# Side-chain replacements in a minibinder for a CdiI immunity protein

The target is a CdiI immunity protein domain-containing protein from Pseudomonadota.

Target sequence: MMVPNTPLVFKRMCQNFGPDLGEFVSSWEDLSLLALHNLEISEARSLAPFIEDLLSGRYSDEDLKEFWWTMPVTTVFDSGNEVRRLLQQIREALTQPPYAEKR

Starting binder sequence: PEYEDINVISPDENGNPKITYNLKPVGAKEPIPLDKMSIEELEEAIEKSESPFFKKMMKLQLEELKAARQ

All structures here are modeled, so read every effect on binding as a prediction, not a measurement.

## Glutamine in place of Ile6, asparagine in place of Ile9

Evaluate these replacements in the binder's first strand: better binder, worse binder, or equivalent?

Prediction: A far worse binder, with no reliable placement on the target. Ile6 originally rests against target Trp69, and Ile9 against Trp28, Leu31, Thr75 and Phe77. Polar amides probably suit these largely hydrophobic surfaces poorly, though either replacement could be responsible. The starting sequence remains the working design.

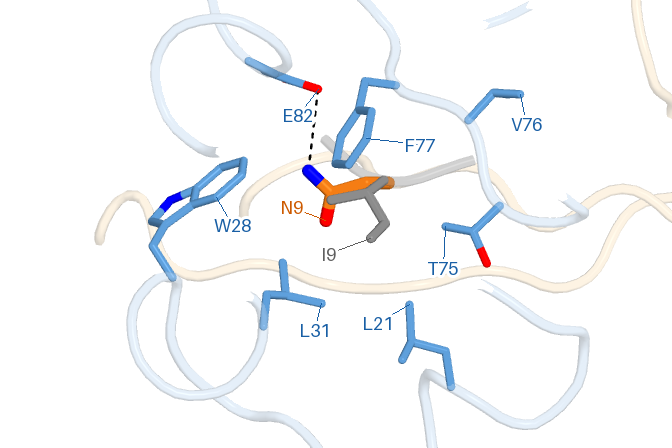
Asparagine (orange) in place of binder Ile9 (gray), with target residues in blue, including Trp28, Leu31 and Phe77. Throughout, dashed lines are the polar contacts of just the one model drawn; a bond that most other predictions lack is treated as absent in the text.

## Valine in place of Asn7, glutamine in place of Asn16

Is this pair, one in each binder strand, deleterious to binding?

Prediction: No, it is about neutral and is not kept. Valine gives up asparagine's hydrogen bonds to target Pro19 and Thr75 but packs against both, perhaps compensating. Backbone pairing with target Thr74 and Val76 survives, and binder position 16 stays peripheral.

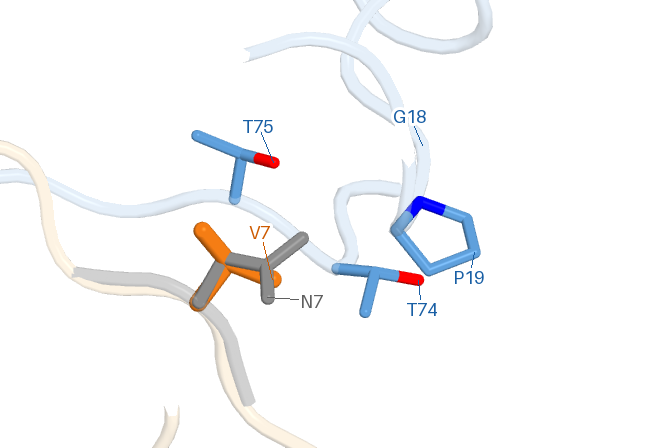
Valine in place of binder Asn7, near target Pro19, Thr74 and Thr75.

## Isoleucine in place of Met37

What does this replacement in a binder loop do to binding?

Prediction: It strengthens binding, and the variant becomes the working design. Neither side chain holds a contact with the target. Elsewhere, binder Phe53 gains a backbone hydrogen bond to target Asp20, so the benefit may be indirect.

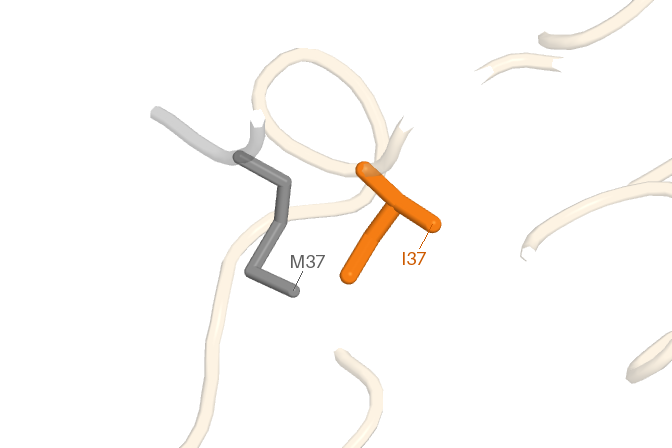
Isoleucine in place of binder Met37, with no target residue close enough to draw.

## Tyrosine in place of Asp5

Evaluate this first-strand replacement: better binder, worse binder, or equivalent?

Prediction: A far worse binder. Aspartate only grazes target Pro19 and Thr74, and tyrosine grazes just Thr74. Despite new contacts elsewhere, binder Ser51 leaves target Pro19 and Phe53 loses its bond to target Asp20. The bulky ring may unsettle this neighboring patch.

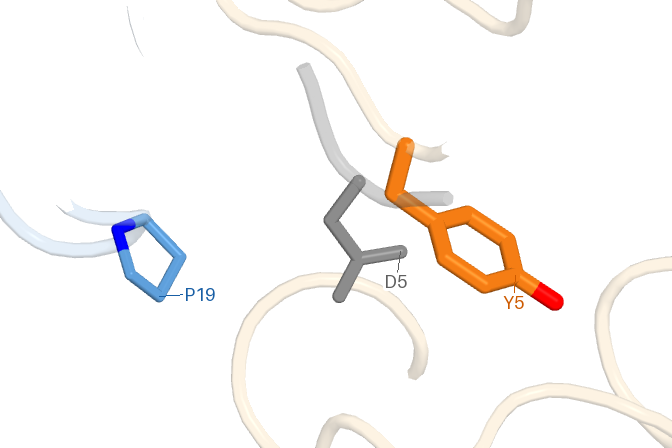
Tyrosine in place of binder Asp5, near target Pro19.

## Histidine in place of Pro11, lysine in place of Phe53

Are these replacements, in the binder's first strand and second helix, deleterious to binding?

Prediction: Probably so. His11 hydrogen-bonds to target Glu82, where proline packed, and Lys53 forms a salt bridge with target Glu23. However, phenylalanine's contacts with target Asp20 and Gly22 disappear. The new polar links may not repay that loss, although the two effects cannot be separated.

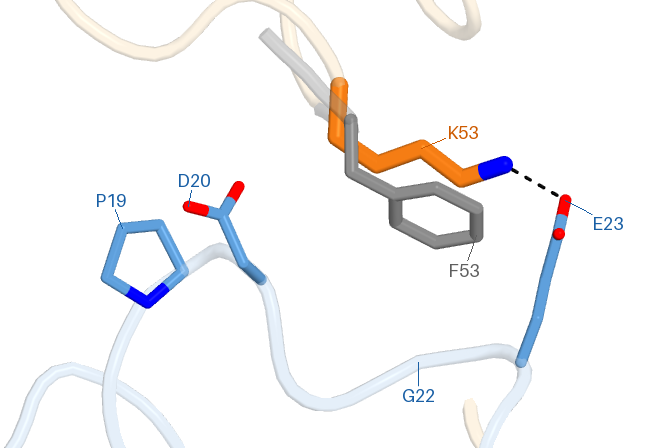
Lysine in place of binder Phe53, near target Asp20, Gly22 and Glu23.

## Isoleucine in place of Lys24

What does this second-strand replacement do to binding?

Prediction: It strengthens binding and joins Ile37 in the working design. Both side chains lie against target Trp69, but isoleucine brings no charge to the aromatic ring, plausibly a better match. Binder Lys29 also reaches Trp69, and Ile6 gains target Val76.

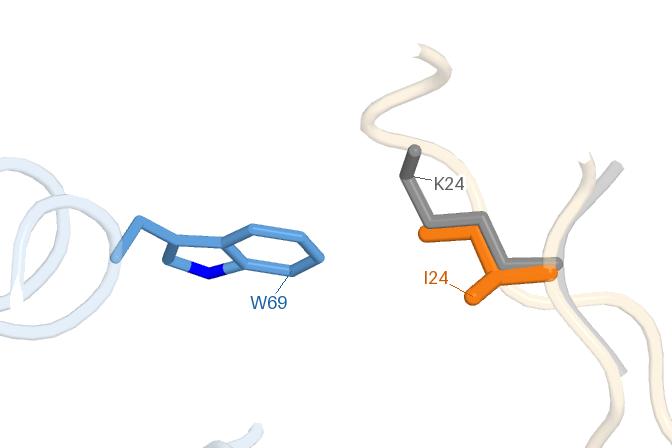
Isoleucine in place of binder Lys24, beside target Trp69.

## Leucine in place of Ile9

Evaluate this first-strand replacement: better binder, worse binder, or equivalent?

Prediction: A far worse binder. Leucine keeps the contacts with target Leu31, Thr75 and Phe77, keeps the backbone pairing, and even adds Trp28, so local contacts do not explain the drop. Isoleucine branches nearer the backbone, which favors strands and may position the binder better. With leucine, contacts with target Pro19, Asp20 and Gly22 are lost elsewhere.

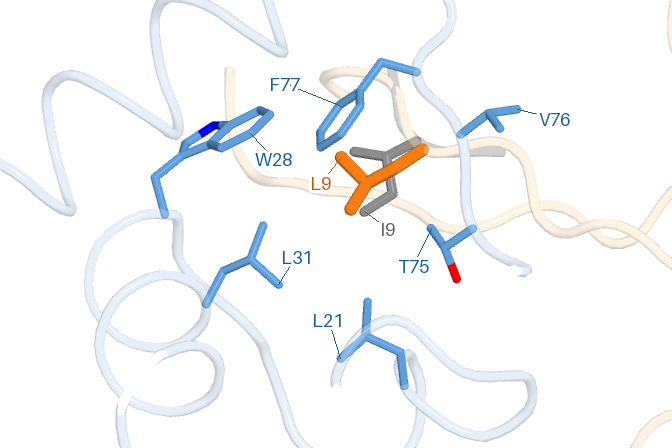
Leucine in place of binder Ile9, among target Trp28, Leu31, Thr75 and Phe77.

## Valine in place of Phe53

Is this second-helix replacement deleterious to binding?

Prediction: Yes, deleterious. Valine preserves the packing and backbone hydrogen bond with target Asp20 but no longer reaches Gly22 or Glu23. The broad ring appears to cover surface that a short side chain cannot.

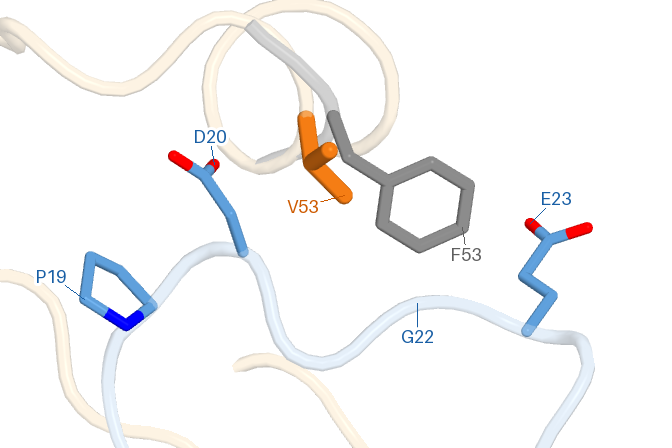
Valine in place of binder Phe53, near target Asp20, Gly22 and Glu23.

## Arginine in place of Ser51

What does this replacement, just before the binder's second helix, do to binding?

Prediction: It weakens binding greatly. Serine touches target Pro19 and hydrogen-bonds to Asp20. Arginine keeps only the Pro19 contact, forming no salt bridge despite its charge, and binder Phe53 also loses its bond to Asp20. A small hydroxyl side chain seems to fit here better.

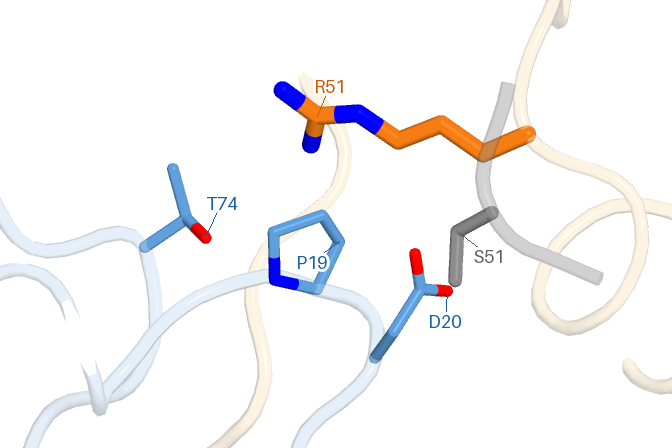
Arginine in place of binder Ser51, near target Pro19, Asp20 and Thr74.

## Isoleucine in place of Gly15, valine in place of Pro31

Evaluate these replacements, in the binder's second strand and a loop: better binder, worse binder, or equivalent?

Prediction: A far worse binder, with no dependable bound arrangement. In the working design, Gly15 makes a backbone hydrogen bond to target Trp28, and Pro31 rests on target Trp69. Glycine and proline both shape the backbone in unusual ways, so either loss could matter.

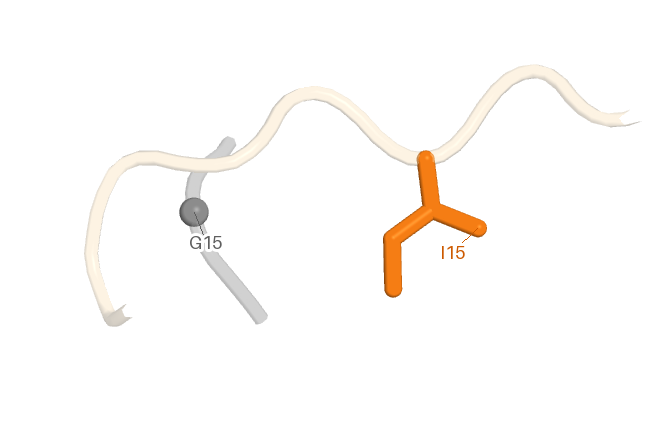
Isoleucine in place of binder Gly15, overlaid on the earlier design's pose, with no target residue close enough to draw.

## Serine in place of Pro17

Is this second-strand replacement deleterious to binding?

Prediction: Yes, deleterious. Proline lies against target Ser26, Ser27 and Trp28, whereas serine keeps only Trp28 and adds a hydrogen bond to Arg85. Binder Gly15 also loses its bond to Trp28. Nonpolar coverage seems more valuable here than the new polar link.

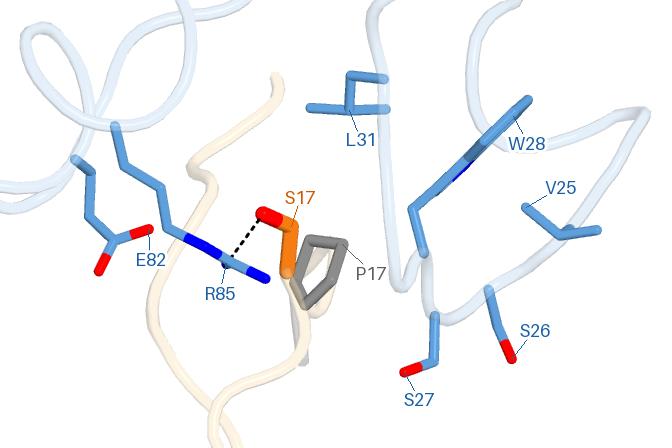
Serine in place of binder Pro17, near target Ser26, Ser27, Trp28 and Arg85.

## Leucine in place of Pro52

What does this second-helix replacement do to binding?

Prediction: It weakens binding. Both residues merely brush target Asp20, but binder Phe53 loses its bond to that residue and Asn7 stops packing against target Pro19. Proline often suits the start of a helix and may hold its neighbors in position.

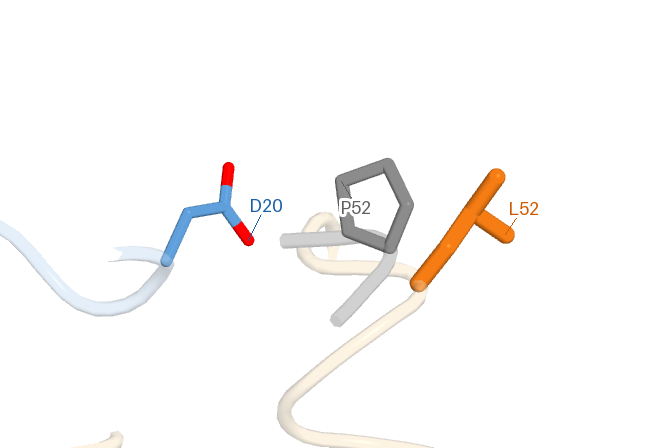
Leucine in place of binder Pro52, near target Asp20.

## Tyrosine in place of Asn7

Evaluate this first-strand replacement: better binder, worse binder, or equivalent?

Prediction: A far worse binder. Backbone pairing persists, but asparagine's hydrogen bonds to target Gly18, Pro19 and Thr75 vanish. The valine variant lacked such bonds at little apparent cost, so size is the likelier problem. Consistent with crowding, binder Ser51 and Phe53 lose contact with target Pro19 and Asp20, respectively.

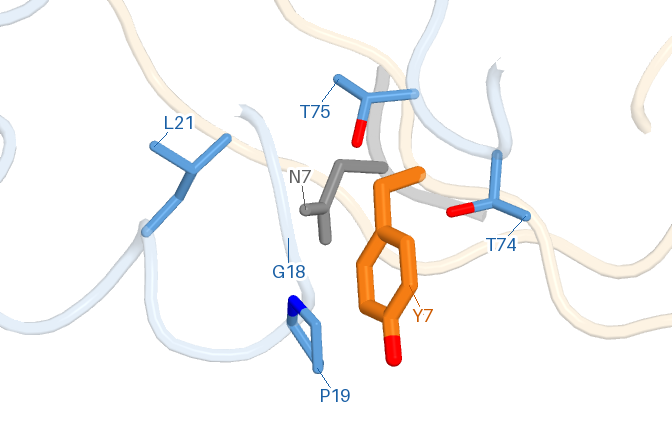
Tyrosine in place of binder Asn7, near target Gly18, Pro19 and Thr75.

## Valine in place of Pro52, leucine in place of Phe53

Is this second-helix pair deleterious to binding?

Prediction: Yes, deleterious. Val52 remains marginal to the interface. Leu53 packs against target Asp20 and Gly22 but loses Glu23 and the backbone hydrogen bond. Each position has already fared worse when changed alone, so both may contribute.

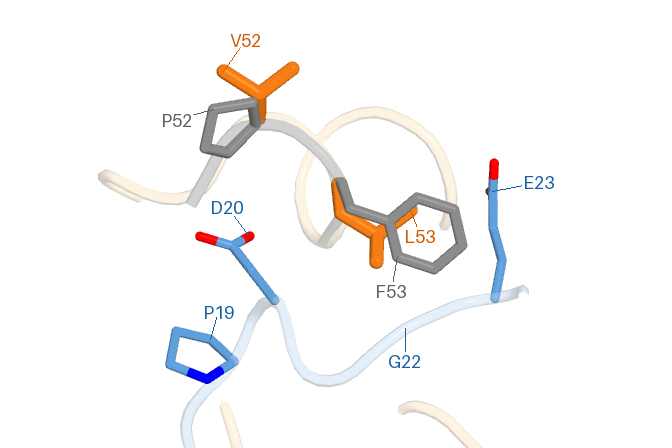
Valine in place of binder Pro52 and leucine in place of Phe53, near target Asp20, Gly22 and Glu23.

## Lysine in place of Asn16

What does this second-strand replacement do to binding?

Prediction: Nothing notable; binding holds steady, and the working design keeps asparagine. Either residue only skims target Ser26 and Trp28. Together with the glutamine variant, this suggests an edge position that tolerates different polar side chains.

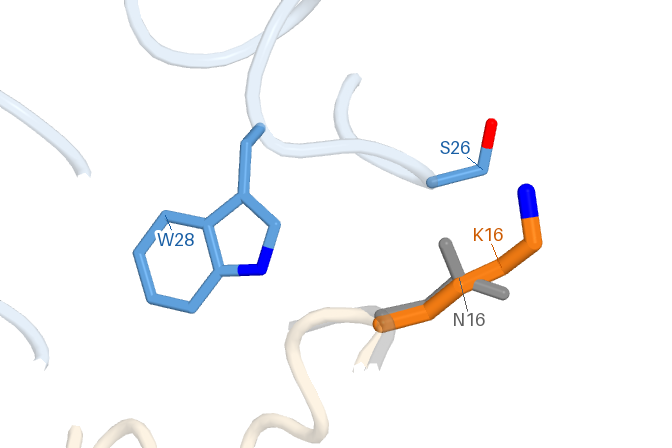
Lysine in place of binder Asn16, near target Ser26 and Trp28.

## Asparagine in place of Tyr21

Evaluate this second-strand replacement: better binder, worse binder, or equivalent?

Prediction: A worse binder. Tyrosine has only a faint contact with target Gly22, and asparagine has no lasting one. Binder Phe53 again loses its bond to target Asp20, so the tyrosine ring may matter mainly by supporting the binder's own fold.

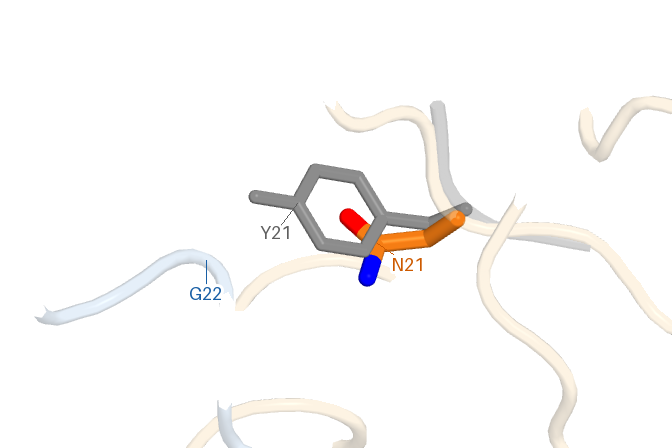
Asparagine in place of binder Tyr21, near target Gly22.

## Glutamine in place of Pro1, leucine in place of Pro17

Are these replacements, at the binder's N-terminus and in its second strand, deleterious to binding?

Prediction: No, they are advantageous, and both enter the working design. Leu17 gives up target Ser26, keeps Ser27 and Trp28, and adds hydrophobic Val25 and Leu31. Binder Ile9 and Pro11 also gain contact with Trp28. Position 1 stays off the interface, making leucine the likelier contributor, though it is not tested alone.

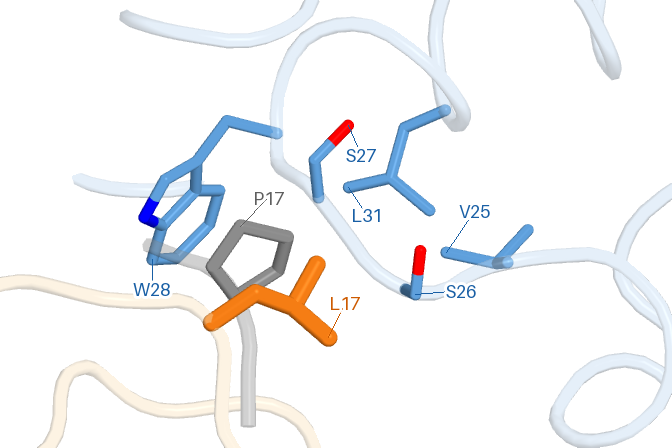
Leucine in place of binder Pro17, among target Val25, Ser27, Trp28 and Leu31.

## Isoleucine in place of Gly15

What does this second-strand replacement do to binding on its own?

Prediction: It weakens binding greatly, again leaving no trustworthy model of the complex. This time binder Pro31 is intact, so replacing glycine is sufficient. A branched side chain may crowd the site or prevent the backbone shape that bonds to target Trp28.

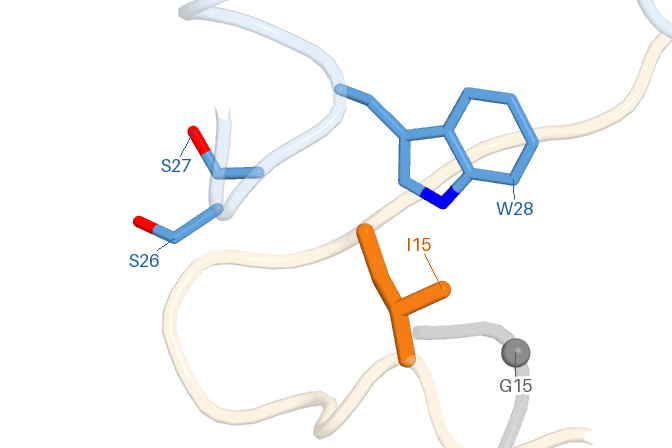
Isoleucine in place of binder Gly15, overlaid on the earlier design's pose, near target Ser26, Ser27 and Trp28.

## Valine in place of Ile6, tyrosine in place of Phe54

Evaluate these replacements, in the binder's first strand and second helix: better binder, worse binder, or equivalent?

Prediction: A worse binder. The shorter Val6 keeps target Val76 but loses Trp69 and Thr74. Tyr54 still touches target Pro19, yet positions 53 and 54 both lose their backbone bonds to target Asp20. Either replacement could account for the decline.

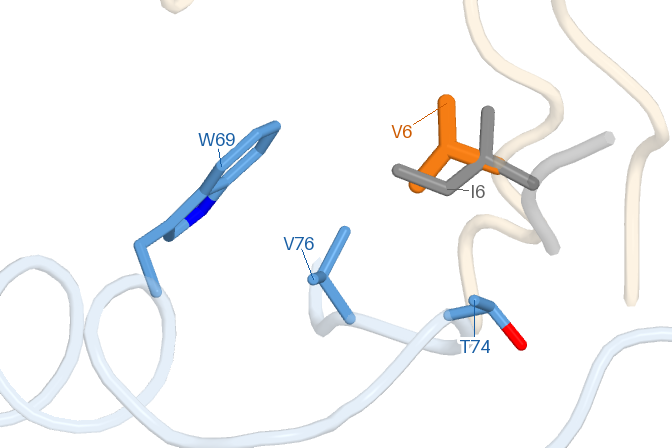
Valine in place of binder Ile6, near target Trp69, Thr74 and Val76.

## The final design and what the target favors

The best design overall carries glutamine in place of Pro1, leucine in place of Pro17, isoleucine in place of Lys24 and isoleucine in place of Met37. It is predicted to bind far better than the start, with a confidently modeled interface.

Final binder sequence: QEYEDINVISPDENGNLKITYNLIPVGAKEPIPLDKISIEELEEAIEKSESPFFKKMMKLQLEELKAARQ

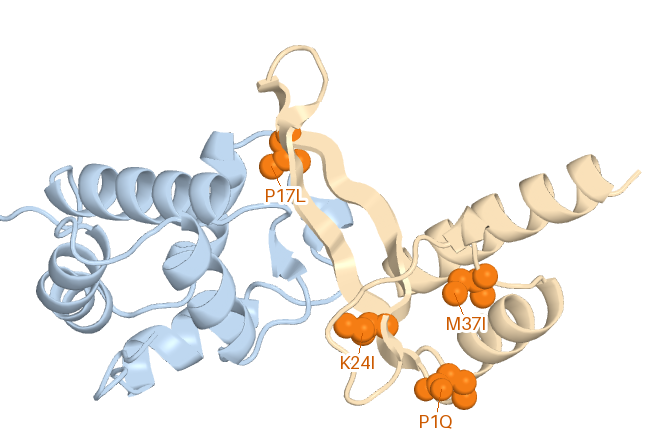
The final complex, with the target pale blue, the binder pale orange and side chains that differ from the start as orange spheres.

The predictions favor a binder strand that pairs with the target's backbone at Thr74, Val76 and Asp78. Along it, binder position 9 prefers isoleucine even over leucine, position 7 needs a compact side chain, and Ile6 bridges target Trp69 and Val76.

They also favor nonpolar packing around the target's Trp28 and Trp69. Binder Leu17 meets Trp28, with Gly15 providing a backbone hydrogen bond, while Ile24 and Pro31 meet Trp69.

Against target Pro19 through Glu23, the preferred binder residues are a small Ser51, a rigid Pro52 and aromatic Phe53 and Phe54. Many weaker variants lose the bond between binder Phe53 and target Asp20, even when the replacement lies elsewhere.

The models argue against bulk at binder positions 5, 7, 15 and 51, against shrinking Tyr21 or Phe53, and against trading nonpolar coverage for an isolated hydrogen bond or salt bridge.